The binder covered an exposed strand of a bacterial DUF3006 domain-containing protein, a hydrophobic patch beside that strand, and part of a nearby helix.

Target sequence: MIIKITVDRFEGDQAVLKTADNKTIVWPKNKLPKDAREGQGLLFTVTGNIESDEQSRQLAKDILNEILNSSD

Starting minibinder, 88 residues: SNNFSNLPPGALIDKGFQIGIMLPNTGEYAPPEPTTPKEFKLAIKFTKELIAETRANRSDFSKKEFKAIIKGFKRDIKKYKKRLKKLQ

Here is the predicted structure of the unmutated complex.
Amino acid sequence: MIIKITVDRFEGDQAVLKTADNKTIVWPKNKLPKDAREGQGLLFTVTGNIESDEQSRQLAKDILNEILNSSD
Amino acid sequence: SNNFSNLPPGALIDKGFQIGIMLPNTGEYAPPEPTTPKEFKLAIKFTKELIAETRANRSDFSKKEFKAIIKGFKRDIKKYKKRLKKLQ
Repeated sequence: MIIKITVDRFEGDQAVLKTADNKTIVWPKNKLPKDAREGQGLLFTVTGNIESDEQSRQLAKDILNEILNSSD
Repeated sequence: SNNFSNLPPGALIDKGFQIGIMLPNTGEYAPPEPTTPKEFKLAIKFTKELIAETRANRSDFSKKEFKAIIKGFKRDIKKYKKRLKKLQ
């Protein structure tokens, strides 16, 4: 899954990222590509086969729900 | 909402998925860094899946962005294959 996001701002060691529908993701600044800067468009990616165990599958769902919206 | 600042993406490859951030204008990708042969094999698989998804969603990207994204993912696959061979 690939989602367009923007770097809204840096706050200390964190980046505040925004989705197109203005939802917020707090992400470690050191886990961004090194050339990322405020105002820049990025792609947030989630891929995988989560059949290995239930805990990993639930963690992936929790991350996706935070990114996409929790209104299910 | 959950704060992801304390969840290193590297740990998630071993759990069977990959989370990363791509700069579409340069093709620079910041996934979790693989360290074991299993993690390199998974990173190759997942990065190939991202290429397929990018192609399936071709209309979401400009021609310049699309070329850079694909080139960046392909470069990472080549890097992972090279490092995997050194560990075997």

Every structure and outcome here came from computation, and none was measured. At the start, the binder's first strand paired with target L43, T45 and T47, while binder I19 and I21 rested against target W27 and F44. Each mutant carried swaps at binder positions and was compared with the template, the best design up to that point.

## Mutant 1

The swaps were S to H at position 1, Q to N at 18 and G to N at 20. Binder S1 had no stable contact, while Q18 and G20 made backbone hydrogen bonds to target T47 and T45. The prediction was that binding went sharply down. No reliable pose emerged; position 20 may have lacked room for a side chain.

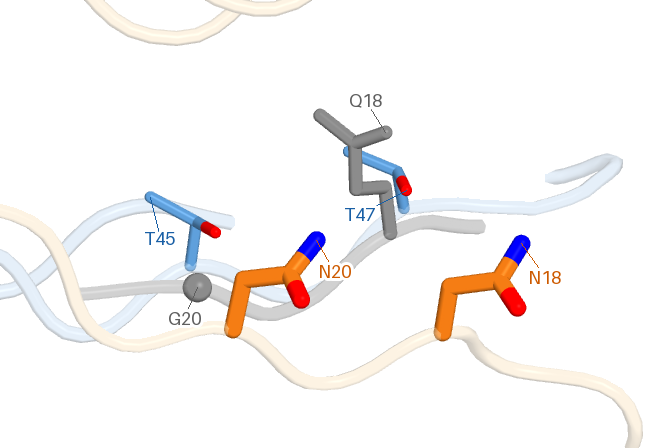
Q to N at 18 and G to N at 20 near target T45 and T47, with old side chains gray, new ones orange and target residues blue. Dashes in these pictures mark polar contacts in a single prediction; some don't hold up in repeat predictions, and the text doesn't count them.

## Mutant 2

This mutant changed I to V at position 19, A to V at 30 and D to A at 76. Binder I19 had touched target W27, F44 and V46, and A30 target L32 and P33; D76 had no lasting contact. This form was predicted to grip more tightly and became the template. In a shifted pose, V19 gave up target V46 and V30 added target K31. Valine suits strands and may have fitted the patch better, though no swap was isolated.

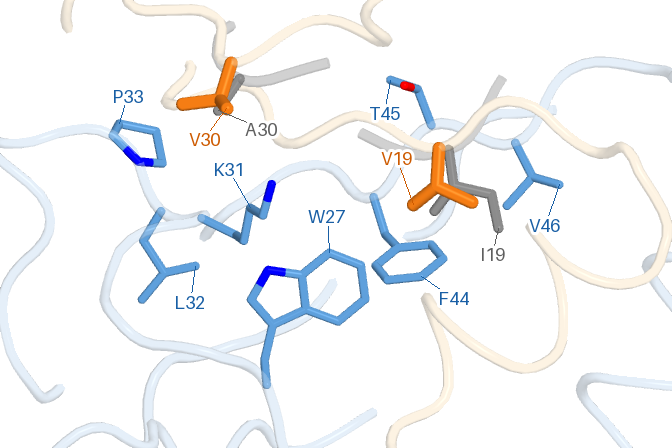
I to V at 19 and A to V at 30 near target W27, K31 and F44.

## Mutant 3

Next came S to A at position 5, L to D at 23 and P to L at 32. Only binder L23 had steady contacts, with target P33, D35, Q40 and L42. Predicted affinity stood above the template's, and all three swaps were carried forward. The pose shifted: A5 met target Q14, D23 hydrogen-bonded to target Q40, binder L32 covered target W27 and K31, and binder N2 bonded to target T24 and V26. Any of these could have helped.

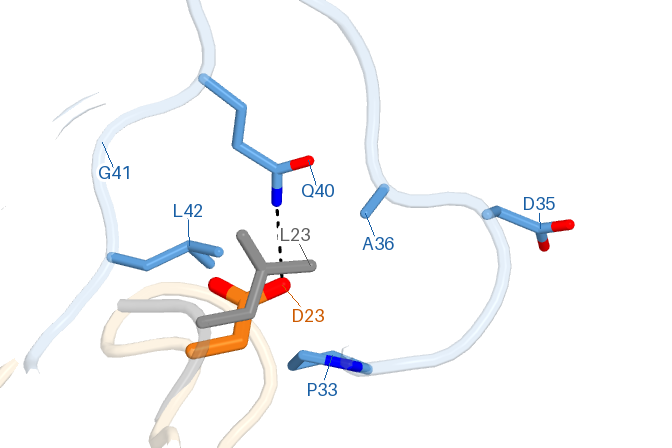
L to D at 23 near target P33, Q40 and L42.

## Mutant 4

The swaps were N to M at position 2, G to T at 20 and F to S at 73. Binder N2 had bonded to target T24 and V26; G20 paired with target T45, which F73 grazed. Computed binding fell steeply. M2 and T20 still made backbone bonds, but binder S73 and Y29 lost target T45. Threonine may have crowded out the tyrosine.

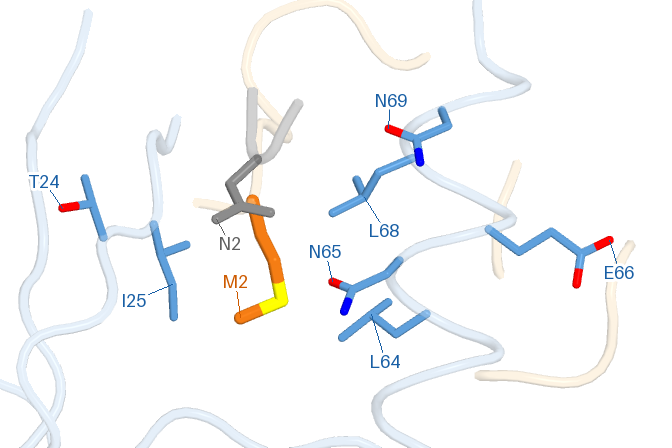
N to M at 2 near target T24 and I25.

## Mutant 5

This mutant changed I to S at position 21, L to I at 32 and F to D at 73. Binder I21 had nestled among target W27, L32, P33, L42 and F44; binder L32 touched target W27 and K31, and F73 grazed target T45. The modelled grip was far looser, with no dependable pose. Small, polar serine probably left the hydrophobic patch unfilled.

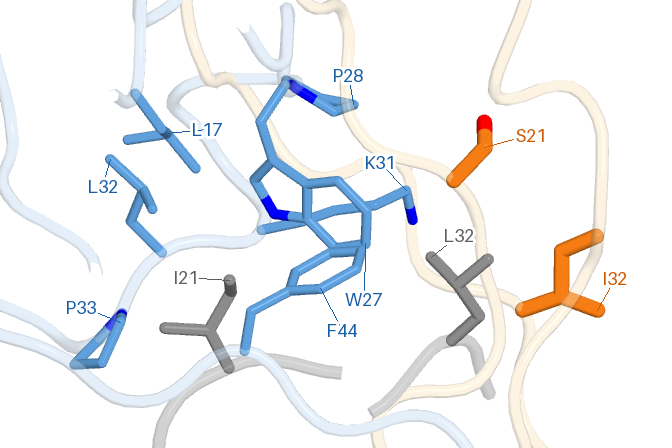
I to S at 21 and L to I at 32, laid onto the template's pose near target W27 and F44.

## Mutant 6

Here the swaps were A to G at position 5, Q to Y at 18 and L to D at 50. Binder A5 had touched target Q14, Q18 target T47, and L50, on the first helix, target I2, T45 and T47. Expected affinity stood far below the template's. Y18 stayed paired, but G5 lost its contact and D50 only skimmed the target. A charge replacing nonpolar packing was a likely cost.

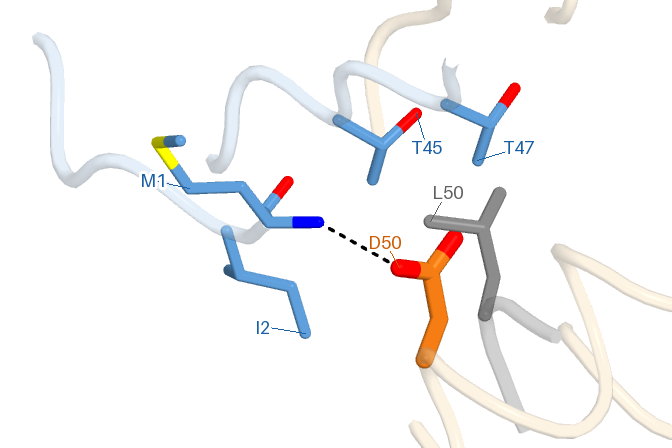
L to D at 50 near target I2, T45 and T47.

## Mutant 7

Next came G to T at position 16, V to N at 19 and Y to N at 29. Binder G16 had bonded to target N49, V19 touched target W27 and F44, and Y29 bonded to target T45. The call was for much weaker predicted binding. No trustworthy pose resulted, perhaps because polar N19 suited the aromatic patch poorly.

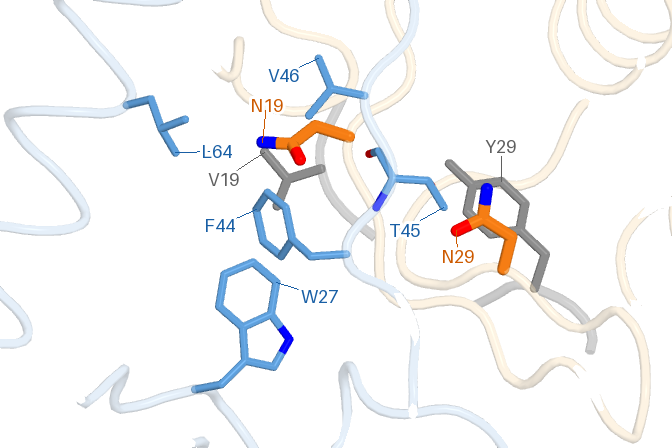
V to N at 19 and Y to N at 29 near target W27, F44 and T45.

## Mutant 8

The swaps were F to Y at position 17, E to R at 28 and E to S at 53. Binder F17 had touched target G48, L59, A60 and I63, E28 target P33 and K34, and E53 target M1 and I2. This form was predicted to grip about as tightly, so the template stayed. Y17 kept most of the ring's contacts. Both glutamates' hydrogen bonds vanished, suggesting they mattered little.

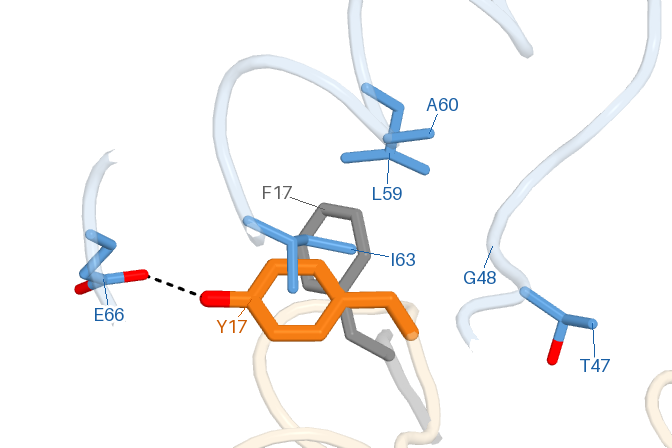
F to Y at 17 near target L59, A60 and I63.

## Mutant 9

This mutant changed Q to Y at position 18, M to Y at 22 and E to N at 28. Binder Q18 and M22 had paired with target T47 and L43, and E28 bonded to target K34. Computed affinity lay far below the template's. The pose was uncertain; two bulky rings may have hindered strand pairing.

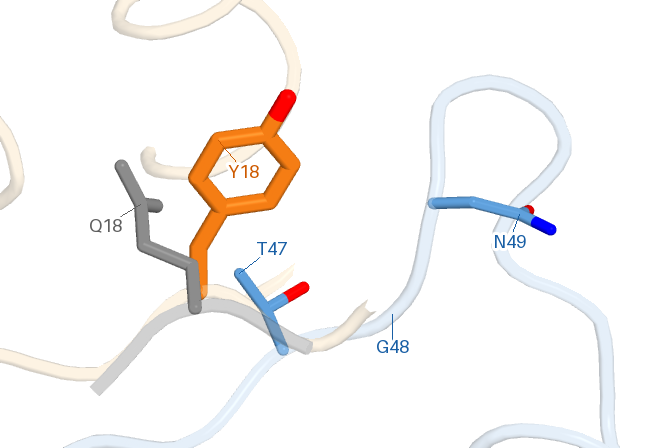
Q to Y at 18 near target T47, G48 and N49.

## Mutant 10

Here the swaps were N to M at position 3, F to I at 4 and I to M at 21. Binder N3 had touched target V26, F4 target I25 through W27 and F44, and I21 the hydrophobic patch. Predicted binding was down. M3 lost contact, I4 touched target W27 and I67, and M21 reached target I5 and L17 but left target L42. Flexible methionine may have fitted less snugly than isoleucine.

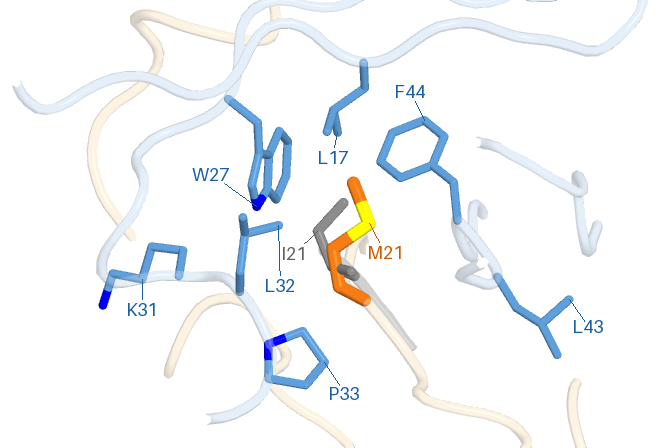
I to M at 21 near target L17, W27 and F44.

## Mutant 11

Next came D to A at position 23, Y to F at 29 and E to D at 49. Binder D23 and Y29 had hydrogen-bonded to target Q40 and T45, while E49 brushed target T47 and G48. The expected grip was much weaker. In a shifted pose, D49 met target I3, while A23 and F29 kept some packing but lacked the oxygens for those bonds, a plausible cost.

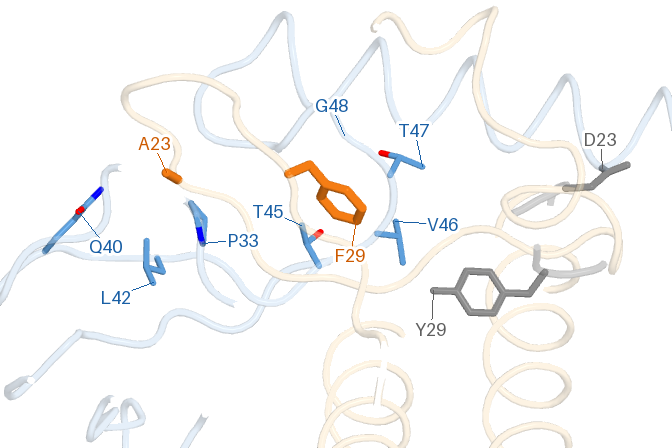
D to A at 23 and Y to F at 29 near target Q40 and T45, with the template laid onto the new pose.

## Mutant 12

The swaps were L to D at position 7, G to Q at 20 and L to W at 32. Binder L7 had no stable contact, G20 paired with target T45, and binder L32 touched target W27 and K31. Modelled affinity stood far below the template's. Q20 stayed paired, but neither D7 nor W32 engaged, and the binder's N-terminal loop lost its bonds to target V26. Bulk at 20 was again a suspect.

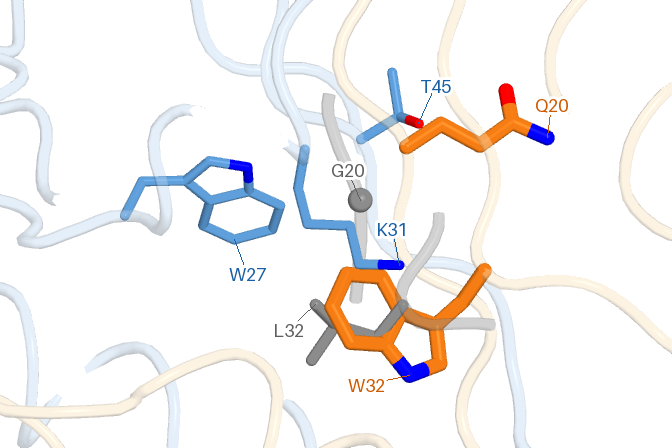
G to Q at 20 and L to W at 32 near target W27, K31 and T45.

## Mutant 13

This mutant changed F to K at position 17, D to A at 23 and E to P at 49. Binder F17 had leaned on the target helix, D23 bonded to target Q40, and E49 brushed target T47 and G48. Computed binding dropped sharply. The binder sat differently, with K17 and P49 disengaged and A23 grazing target W27. Lysine probably suited the nonpolar helix face poorly, and proline may have distorted the binder's first helix.

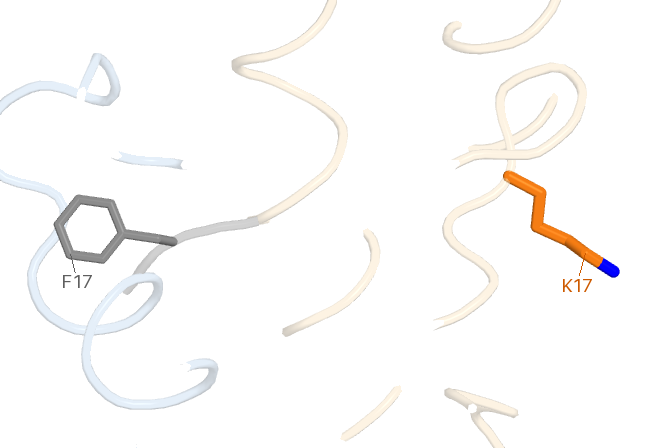
F to K at 17, with the template laid onto the new pose and no target residue close enough to draw.

## Mutant 14

Here the swaps were N to T at position 3, I to S at 21 and M to Y at 22. Binder N3 had touched target V26, I21 the hydrophobic patch, and M22 target L43. This form was predicted to hold far less tightly. It could not be placed reliably, consistent with a need for nonpolar bulk at 21, though Y22 may have contributed.

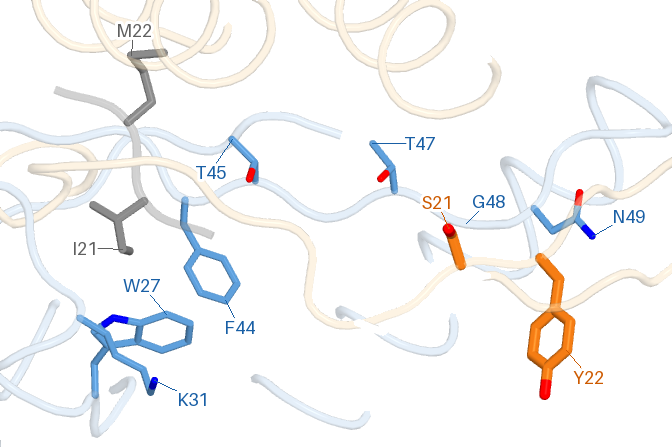
I to S at 21 and M to Y at 22, laid onto the template's pose near target W27, F44 and T45.

## Mutant 15

Next came N to S at position 2, F to L at 4 and Q to E at 18. Binder N2 and F4 had paired with target V26, and Q18 with target T47. Expected affinity fell far short of the template's. S2 and L4 moved to target E66 and I67, while E18 stayed paired. These contacts did not clearly explain so large a loss.

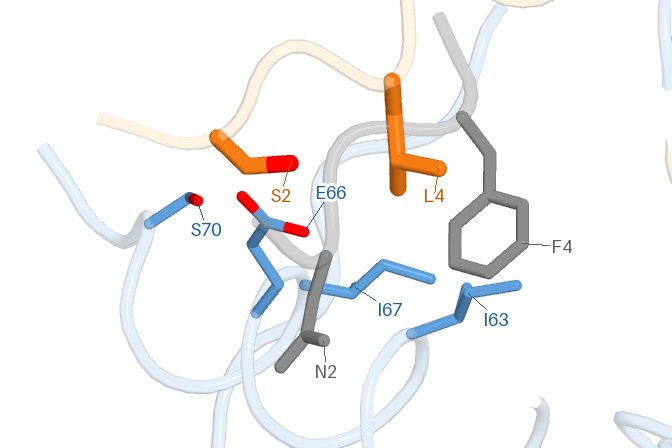
N to S at 2 and F to L at 4 near target E66 and I67, with the template laid onto the new pose.

## Mutant 16

The swaps were N to P at position 2, F to Y at 4 and M to Y at 22. Binder N2 and F4 had paired with target V26, and M22 with target L43. Predicted binding was far down. As with every mutant carrying Y22, no reliable pose emerged, hinting that the ring fitted poorly.

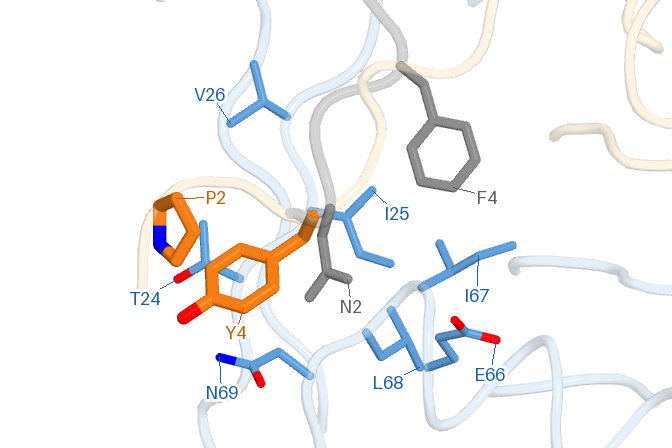
N to P at 2 and F to Y at 4, laid onto the template's pose near target T24, I25 and V26.

## Mutant 17

This mutant changed F to Y at position 4, E to N at 28 and L to P at 32. Binder F4 had touched target I25 through W27 and F44, E28 target P33 and K34, and binder L32 target W27 and K31. The modelled grip was about as tight, and the template stayed. In a shifted pose, Y4 and P32 disengaged, N28 made only glancing contact, and binder N2 lost its bonds. Binder P9 and L42 gained target W27 and I50, perhaps compensating.

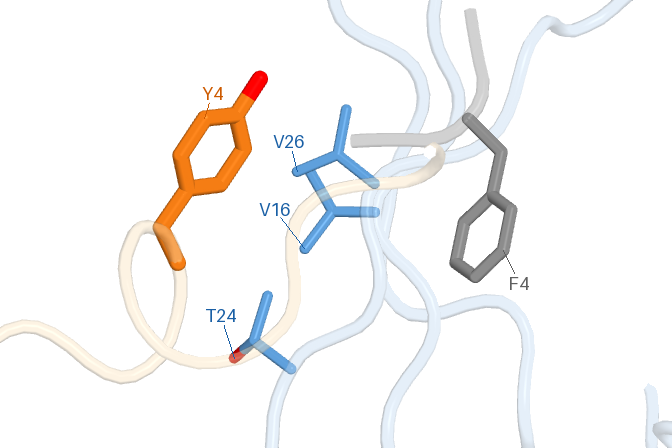
F to Y at 4 near target V16, T24 and V26, with the template laid onto the new pose.

## What the predictions favored

The best design was mutant 3, which included the swaps of mutant 2 and was predicted to bind far better than the start.

Final sequence: SNNFANLPPGALIDKGFQVGIMDPNTGEYVPLEPTTPKEFKLAIKFTKELIAETRANRSDFSKKEFKAIIKGFKRAIKKYKKRLKKLQ

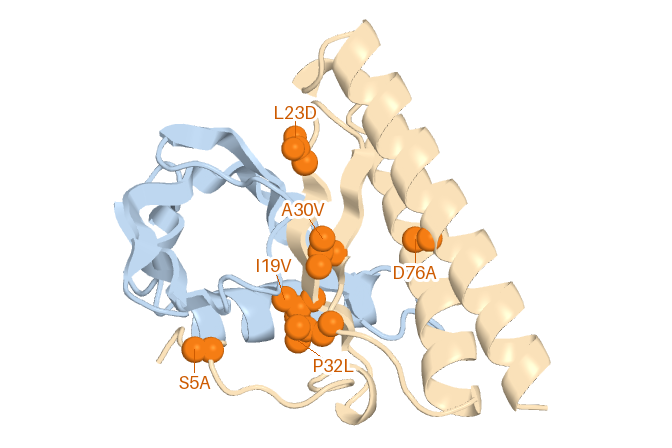
The final complex, with the target pale blue, the binder pale orange and side chains changed from the start as orange spheres.

Because swaps came in groups, lessons about single positions remained inferences. The predictions favored a binder strand paired along target L43 to T47, with an aromatic ring at 17, branched nonpolar residues at 19 and 21, glycine at 20 and methionine at 22. Around it, they favored hydrogen-bonding side chains at 23 and 29 for target Q40 and T45, and nonpolar ones at 30 and 50. Contacts from binder positions 28, 32 and 53, and in one case the N-terminal loop, appeared replaceable. The changes to avoid were polar residues at 19 or 21, charges at 17 or 50, added bulk at 20 and tyrosine at 22.